# Changes to an antibody Fv directed at FliS

The target is the flagellar export chaperone FliS from Limnobacter: MNAFDVNVDIARMYGAKAYKSVDLNTAVISATPHGLITMLMDEAIKRMRLAVIHMEERRYAEKGTCIGKAIQIIQDGLMAALNMEEGGEIALRLKGLYEYTTQQLVLSSARNDPALLQVCIDIMGEIRAGWVEIAHVADSAAKSASAGV

The starting design is an antibody Fv: VH: DVQLQESGPSLVKPSQTLSLTCSVTGDSITSDLWSWIRKFPGNRLEYMGYVLDPRYLYYNPSLKSRISITRDTSKNQYYLDLNSVTTEDTATYYCANHNLKYWGQGTLVTVSA VL: DIVLTQSPATLSVTPGNSVSLSCRASQSIDFGLHWYQQKSHESPRLLIKYSFFLQSGIPSRFRGRGRGTRFRLSINSVETEDFGMYFCQQNYQIPRTFGGGTKLEIK

The predicted pose of the binder on its target:
């Protein structure tokens, strides 16, 4: 089973836990759980892209701050929100990818290696693309379930 | 969409410098790292190196100090120079972006007297 | 350097049958393995990133799996357009390295 077979099952991995793991007080009122996870992925990618720019411009303190925030979003937001009990093999694979990305981020920061940052951006981009695709399937399922009482 | 095109000589004499150009369209070369890869007769692929800017570059140790990869942001091009070539450097040379998703069409360079 | 060993070197198959190609790394590369297809006189075509992310435009009959040192590329119901060379490539550490390739050919 590979990550591209996750269209239907990923929605179960982030359900109710998404609100608990996301520290976005003002966004909770207007965002779905799927939307909150998407915002976390976008913020992590943004921080990593800023870190590349900071490395190019030799602003190493700012680079470290951006990478540190990206790691925090991945560990405390995305990975912590995973429903390991119901997510099965797909949740284990996502957890492994988040762990791999965090390790590469630490190495990138320690070595000032923008190629490792690009790897991390690439991985998060692949996860985000699969997550966004699920929104359409999840919406259809939710509408069908709400119609049944 | 991103497109890459290699250009340069198809024949180089031993001991000379092989020089290739990669022209990038559809994106700025400052937005990624850019790579050179070669494929030898017999289907063996070798990653040669990448460039981001003058400080952030990588050269495969197998090429020792013979390789130089540079870029010109005003022309949106990057370059390969491989010094002191021998017949063992005969290969198809490709340019590609960092994640090796976008590749040029490749250019065969023959090193022969 | 991380050595990637691909097996078999050549794989003969009748269209419609399924195949599985192997790539073994000399040390753990976690998910950091990619698969490419290269047909004669063409550039390499990225099929799968990070062991299992199928790339846009690649048919769903291609599937990847593995983590650590052992990786496989499966092709369900091989089509005539699938014949050619297949390479694995690791992006876990420098130098980036490629496997020696598996030639997929008609039986």

Residues are numbered sequentially along each chain, not by an antibody convention. Every structure and outcome here comes from computation, and none reflects a measured affinity.

The Fv sits across a mostly helical surface. Heavy-chain Leu33, Tyr50 and His98 gather around target Ala115, with His98 hydrogen-bonding to its backbone, while CDR-H2 reaches target Met55, Glu56, Arg58 and Pro114. Light-chain Phe31, Phe52 and Phe53 surround target Leu97, and light-chain Asp30 and Tyr92 meet target Tyr100. Light-chain Tyr50 lies against target Val119 and Ile123 and hydrogen-bonds to Asp122. Beside it, light-chain Lys49 forms salt bridges with target Asp122 and Glu126.

Each mutant is made from, and compared with, the best design so far, called the parent sequence.

1. Heavy-chain Asp53Asn with light-chain Tyr92Glu is predicted to weaken binding greatly. Heavy-chain residue 53 only grazes target Glu56 in either form. In CDR-L3, Glu92 still contacts target Tyr100 and adds a hydrogen bond to it. That bond may not repay the loss of an aromatic ring and the cost of partly burying a charge, though this mutant cannot separate the two changes.

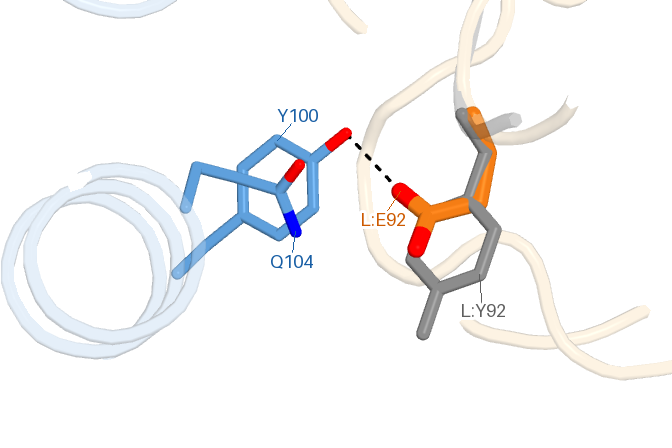
Light-chain Tyr92Glu, with the old side chain in gray, the new one in orange, and target Tyr100 and Gln104 in blue. The close-ups each come from a single predicted structure, whose polar contacts are dashed; some don't hold up in repeat predictions, and the text doesn't count them.

2. With heavy-chain Ser31Asn and light-chain Asp30Ile, predicted binding is much weaker. Heavy-chain residue 31 stays at the fringe of target Gln118, and Ile30 in CDR-L1 rests against target Tyr100 as the aspartate does. Light-chain Tyr50 loses contact with target Val119, hinting at a shifted fit, but the contacts hardly explain so large a drop.

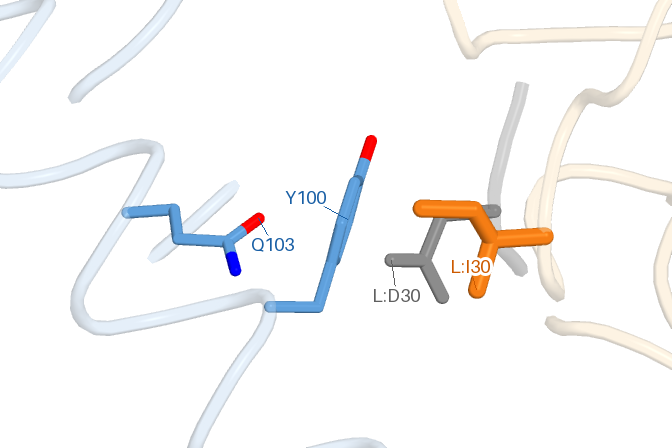
Light-chain Asp30Ile beside target Tyr100 and Gln103.

3. Light-chain Tyr50Ile/Phe53Leu is expected to reduce affinity sharply. In the parent sequence, these CDR-L2 rings cover target Leu97, Val119, Ile123 and Ile127, among others. The mutant cannot be placed reliably, so its contacts are unknown. Both replacements are smaller, and isoleucine cannot hydrogen-bond to target Asp122 through its side chain, which suggests that hydrophobicity alone is insufficient.

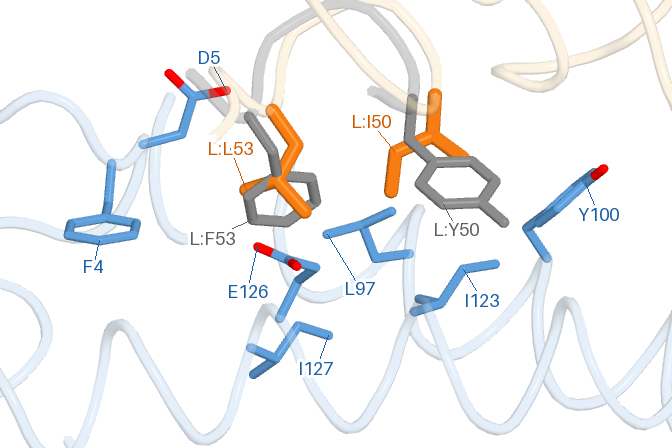
Light-chain Tyr50Ile/Phe53Leu among target residues including Leu97, Ile123, Glu126 and Ile127.

4. Light-chain Tyr50Leu/Asn91Glu is predicted to impair binding severely, and the model settles on no dependable arrangement. Leucine lacks the ring and hydroxyl that engage target Ile123 and Asp122. Asn91 in CDR-L3 only skims target Tyr100 and Val119, but a charge near those largely nonpolar side chains could also be costly.

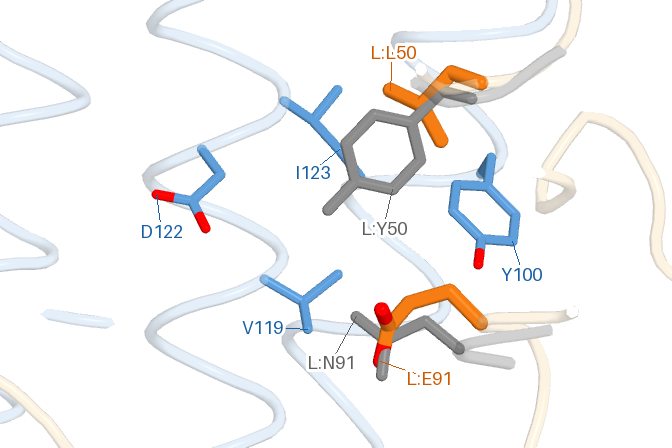
Light-chain Tyr50Leu/Asn91Glu with target Tyr100, Val119, Asp122 and Ile123.

5. Heavy-chain Leu33Thr with light-chain Phe52Leu leaves predicted binding about the same, and the parent sequence stays. Thr33 in CDR-H1 gives up the contacts with target Ala115 and Gln118, while Leu52 in CDR-L2 merely brushes target Arg93 and Leu97, where the ring sits snugly. Other contacts fade too, including that of heavy-chain Tyr50 with target Ala115. Why these losses are tolerated is unclear.

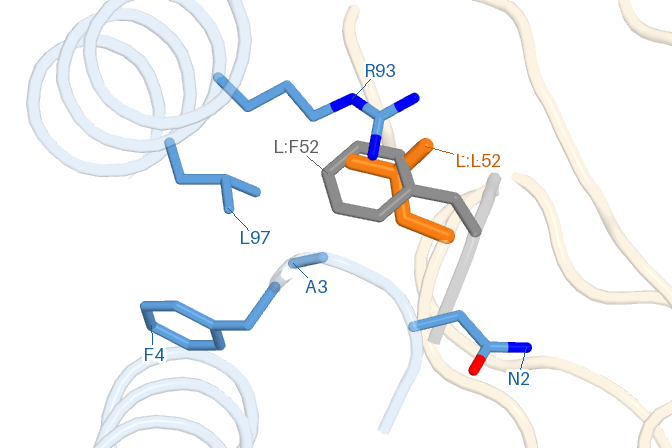
Light-chain Phe52Leu near target Asn2, Ala3, Phe4, Arg93 and Leu97.

6. For heavy-chain Asp32His with light-chain Asn91Val, predicted binding is weaker. His32 loses the aspartate's faint contact with target Gln118, and Val91 remains marginal to target Tyr100 and Val119. Heavy-chain His98 loses both its packing and its backbone hydrogen bond with target Ala115, so the harm may be indirect, through the positioning of CDR-H3.

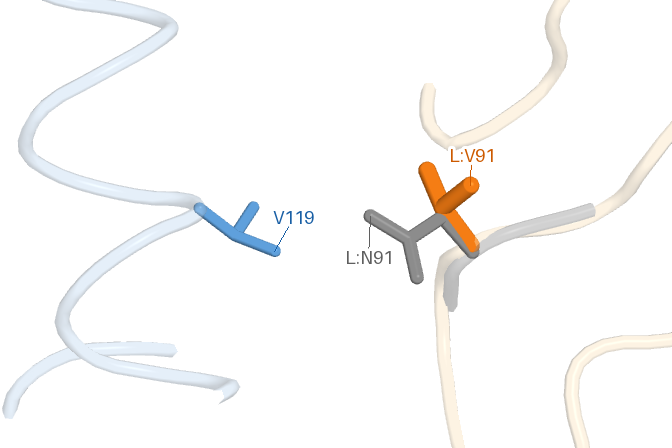
Light-chain Asn91Val next to target Val119.

7. Light-chain Asp30Asn/Tyr50Arg is predicted to weaken binding greatly. No trustworthy model of the complex emerges, so it is unknown whether Asn30 keeps the contact with target Tyr100. Arginine could in principle pair with target Asp122, but a flexible, charged chain is probably a poor substitute for a ring over target Val119 and Ile123.

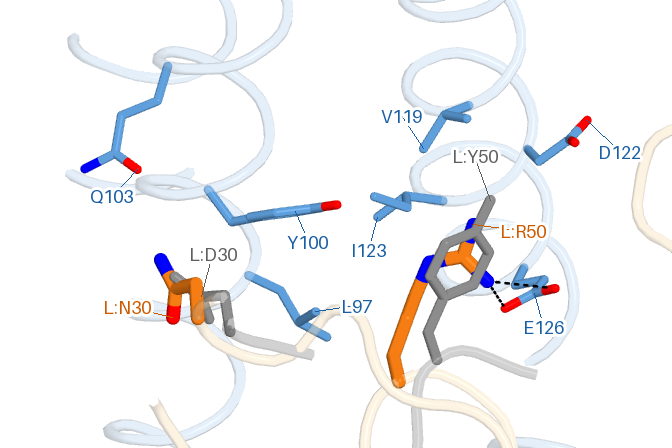
Light-chain Asp30Asn/Tyr50Arg with target residues including Tyr100, Val119, Asp122 and Ile123.

8. Heavy-chain Asp32Glu with light-chain Gly32Ser is expected to reduce affinity. The two positions keep their glancing contacts with target Gln118 and Tyr100, respectively. However, heavy-chain His98 again lets go of target Ala115, and light-chain Lys49 no longer presses against target Asp122. Since glutamate preserves the charge, the length of heavy-chain Asp32 may matter, although the added serine could contribute.

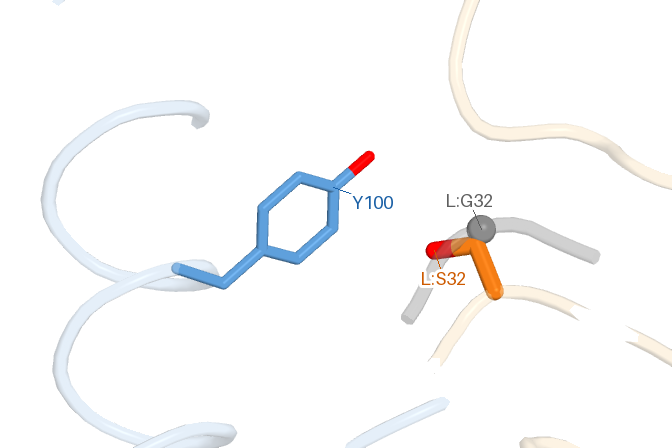
Light-chain Gly32Ser beside target Tyr100.

9. Heavy-chain Asn99Thr with light-chain Ile29Val is predicted to strengthen binding, and both changes enter the parent sequence. Thr99 in CDR-H3 lies against target Asp122 as the asparagine does, while Val29 in CDR-L1 drops a faint contact with target Tyr100. The contacts do not explain the gain, though a branched threonine might steady its loop.

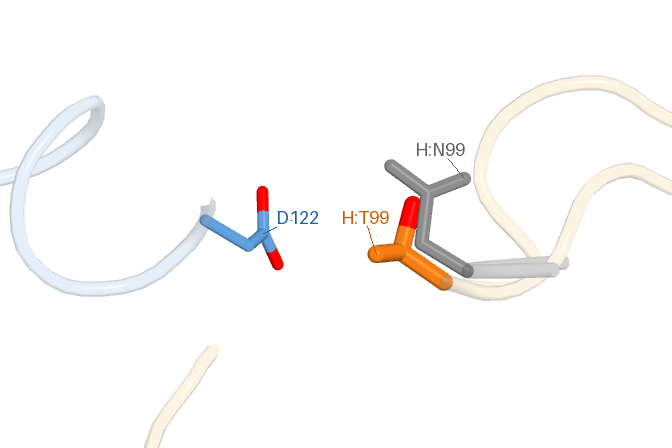
Heavy-chain Asn99Thr beside target Asp122.

10. Heavy-chain Ser31Ile/Asp53Tyr makes little difference to predicted binding and is not kept. Ile31, like the serine, only grazes target Gln118, and Tyr53 comes just within reach of target Glu56. Heavy-chain Pro54 and His98 pick up contacts with target Glu56 and Gln118, while heavy-chain Leu33, Leu52 and Arg55 lose theirs with the same pair. These exchanges may cancel out.

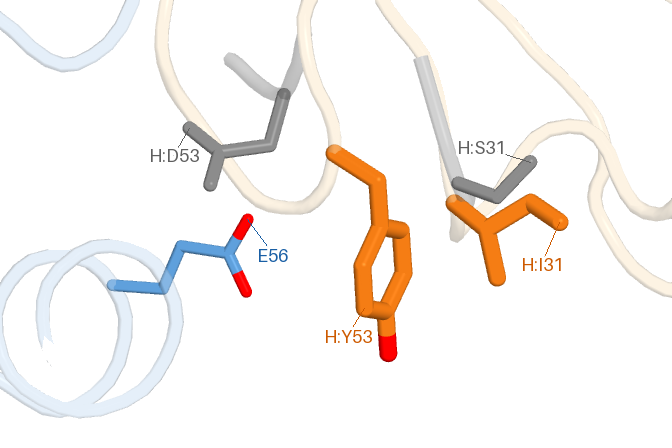
Heavy-chain Ser31Ile/Asp53Tyr with target Glu56.

11. With heavy-chain Pro54Asp and light-chain Phe53Ile, predicted binding is stronger, and this mutant becomes the parent sequence. Residue 54 in CDR-H2 has no lasting target contact in either form. Ile53 keeps the ring's contact with target Glu126 but leaves Leu97 and Ile127. Heavy-chain Tyr56 loses its hydrogen bond to the backbone of target Met55, while heavy-chain Lys101 gains a salt bridge with target Glu126. That pairing may help, but neither change can be credited alone.

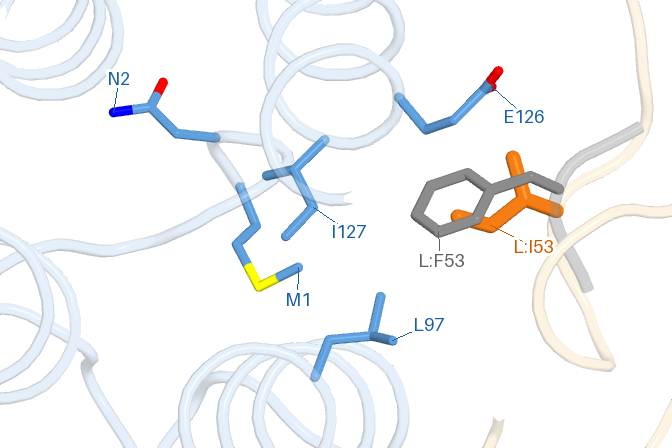
Light-chain Phe53Ile with target Met1, Asn2, Leu97, Glu126 and Ile127.

12. Heavy-chain Tyr56Phe with light-chain Phe52Trp leaves expected affinity essentially level, so neither change is carried forward. Phe56 retains the contact with target Pro114, suggesting that the hydroxyl is dispensable here. The larger Trp52 adds target Phe4 and Ile90 to the existing contacts with Arg93 and Leu97, while the heavy-chain Lys101 salt bridge disappears. Touching more residues need not make a better design.

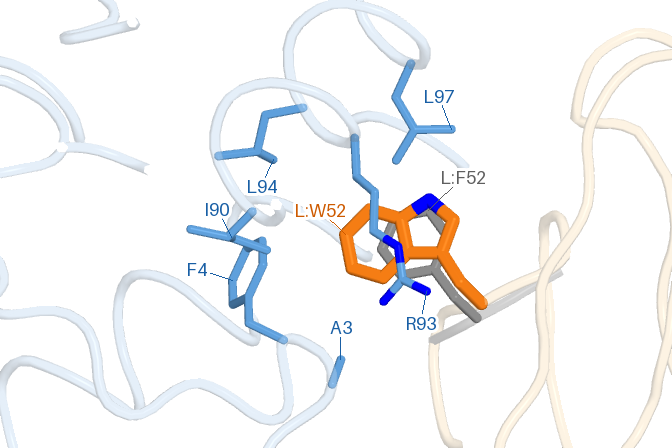
Light-chain Phe52Trp among target residues including Phe4, Ile90, Arg93 and Leu97.

13. Heavy-chain Tyr50Asp with light-chain Tyr50Trp is predicted to impair binding severely. The tryptophan preserves a hydrogen bond to target Asp122 and contact with Val119 and Ile123, but trades packing against target Asp122 and Glu126 for Tyr100. On the heavy-chain side, residue 50 and His98 both leave target Ala115, and Arg55 stops leaning on target Arg58. An acid beside a nonpolar patch, an oversized ring, or both could be responsible.

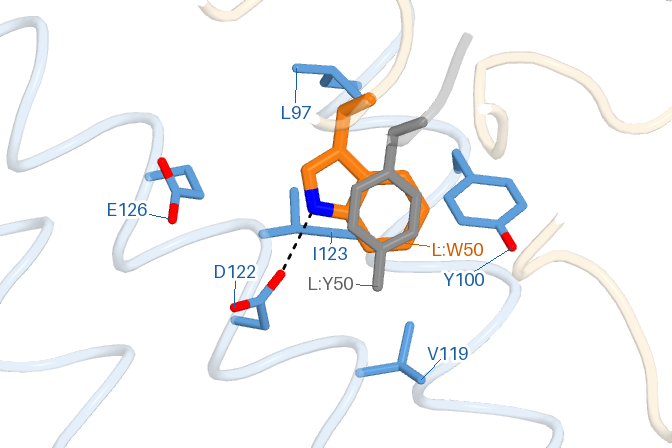
Light-chain Tyr50Trp with target residues including Tyr100, Val119, Asp122 and Ile123.

14. Heavy-chain Thr99Asn, a reversion, together with light-chain Tyr50Val is expected to reduce affinity sharply. Asn99 adds a hydrogen bond to its contact with target Asp122. Val50 reaches target Leu97 and Ile123 but abandons Val119, Asp122 and Glu126. Target Glu126 also loses contacts with heavy-chain Lys101 and light-chain Lys49 and Gln55, suggesting that the tyrosine helps organize the surrounding polar network.

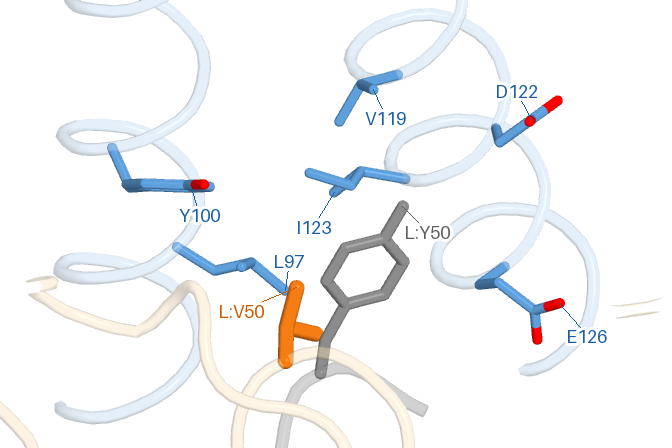
Light-chain Tyr50Val with target residues including Leu97, Asp122, Ile123 and Glu126.

15. For heavy-chain Asp32Leu/Tyr50Phe, predicted binding is weaker. Phe50 still meets target Ala115, but Leu32 loses the slight contact with target Gln118. The heavy-chain Lys101 salt bridge goes, as does the hydrogen bond from heavy-chain His98 to target Ala115. That bond vanishes with histidine, glutamate and leucine in place of heavy-chain Asp32, which points to a role for the aspartate in supporting the loops.

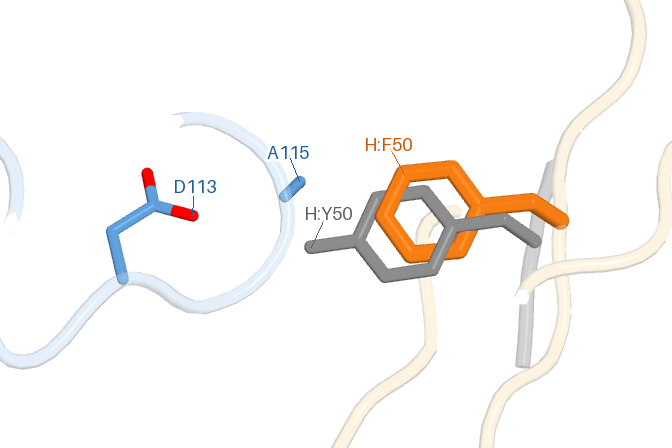
Heavy-chain Tyr50Phe beside target Asp113 and Ala115.

16. Heavy-chain Asp53Asn/Arg55Ile has no clear effect on predicted binding, and the parent sequence stands. Ile55 removes a positive charge near target Arg58, but sacrifices close contact with it and a hydrogen bond to the backbone of target Glu56, plausibly an even trade. Asn53 just brushes target Glu56. Its apparent tolerance here makes light-chain Tyr92Glu the likelier problem in the first mutant.

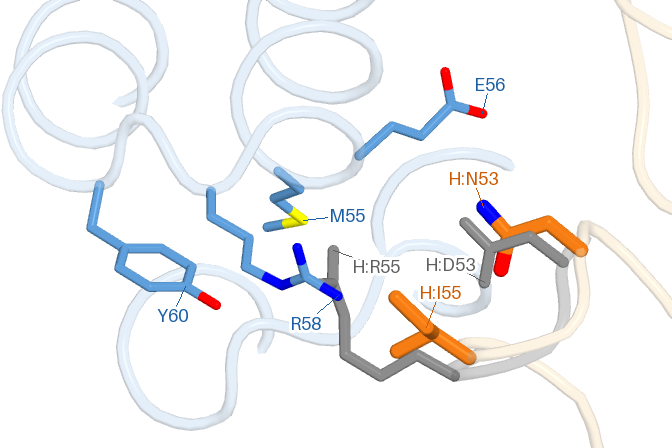
Heavy-chain Asp53Asn/Arg55Ile with target Met55, Glu56, Arg58 and Tyr60.

17. Heavy-chain Leu33Pro with light-chain Arg96Tyr is predicted to improve binding, and both changes are kept. Pro33 maintains the leucine's contacts with target Ala115 and Gln118, and Tyr96 in CDR-L3, like the arginine, only skims target Val119. The heavy-chain Lys101 salt bridge is lost, so it seems dispensable. The contacts leave the gain unexplained: proline may stiffen CDR-H1, or an uncharged ring may better suit the nearby valine.

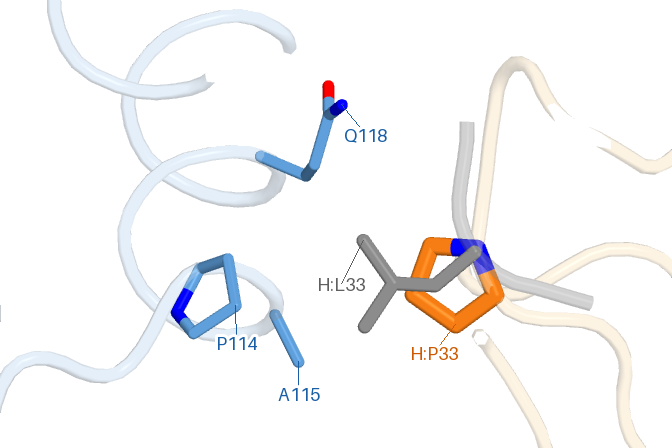
Heavy-chain Leu33Pro with target Pro114, Ala115 and Gln118.

Mutant 17 is the best design overall: VH: DVQLQESGPSLVKPSQTLSLTCSVTGDSITSDPWSWIRKFPGNRLEYMGYVLDDRYLYYNPSLKSRISITRDTSKNQYYLDLNSVTTEDTATYYCANHTLKYWGQGTLVTVSA VL: DIVLTQSPATLSVTPGNSVSLSCRASQSVDFGLHWYQQKSHESPRLLIKYSFILQSGIPSRFRGRGRGTRFRLSINSVETEDFGMYFCQQNYQIPYTFGGGTKLEIK

It carries heavy-chain Leu33Pro/Pro54Asp/Asn99Thr and light-chain Ile29Val/Phe53Ile/Arg96Tyr. Its predicted binding is much stronger than that of the starting design, and its interface is modelled with confidence.

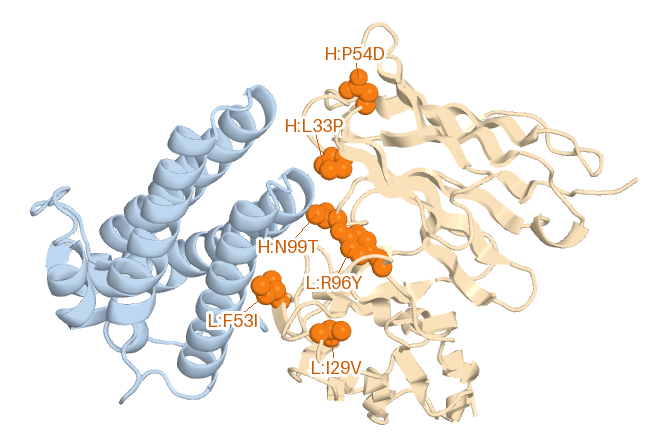
The whole final complex, with the target in pale blue, the binder in pale orange, and side chains that differ from the start as orange spheres.

Against FliS, the predictions most consistently favor tyrosine at light-chain position 50, with its ring on target Ile123 and its hydroxyl bonded to target Asp122. Around it, the target's acidic residues are served by light-chain Lys49, which bridges to target Asp122 and Glu126, and light-chain Gln55, which hydrogen-bonds to the latter. Compact, branched heavy-chain Thr99 and light-chain Ile53 sit against the same acids.

The favored design covers the target helix from Arg93 to Tyr100 with aromatic light-chain Phe31, Phe52 and Tyr92, while light-chain Arg67 pairs with target Glu99. Around target Pro114 and Ala115, it places nonpolar or aromatic side chains at heavy-chain positions 33, 50, 52 and 56. Light-chain position 52 and heavy-chain position 55 appear to allow some variation.

The predictions argue against replacing light-chain Tyr50 or heavy-chain Asp32, although the latter scarcely meets the target. More tentatively, they disfavor changing light-chain Asp30 or placing acids at light-chain positions 91 and 92 or heavy-chain position 50. Because every mutant combines two changes, these assignments remain inferences. Overall, the predictions favor preserving the central aromatic and polar contacts while adjusting the loop residues around them.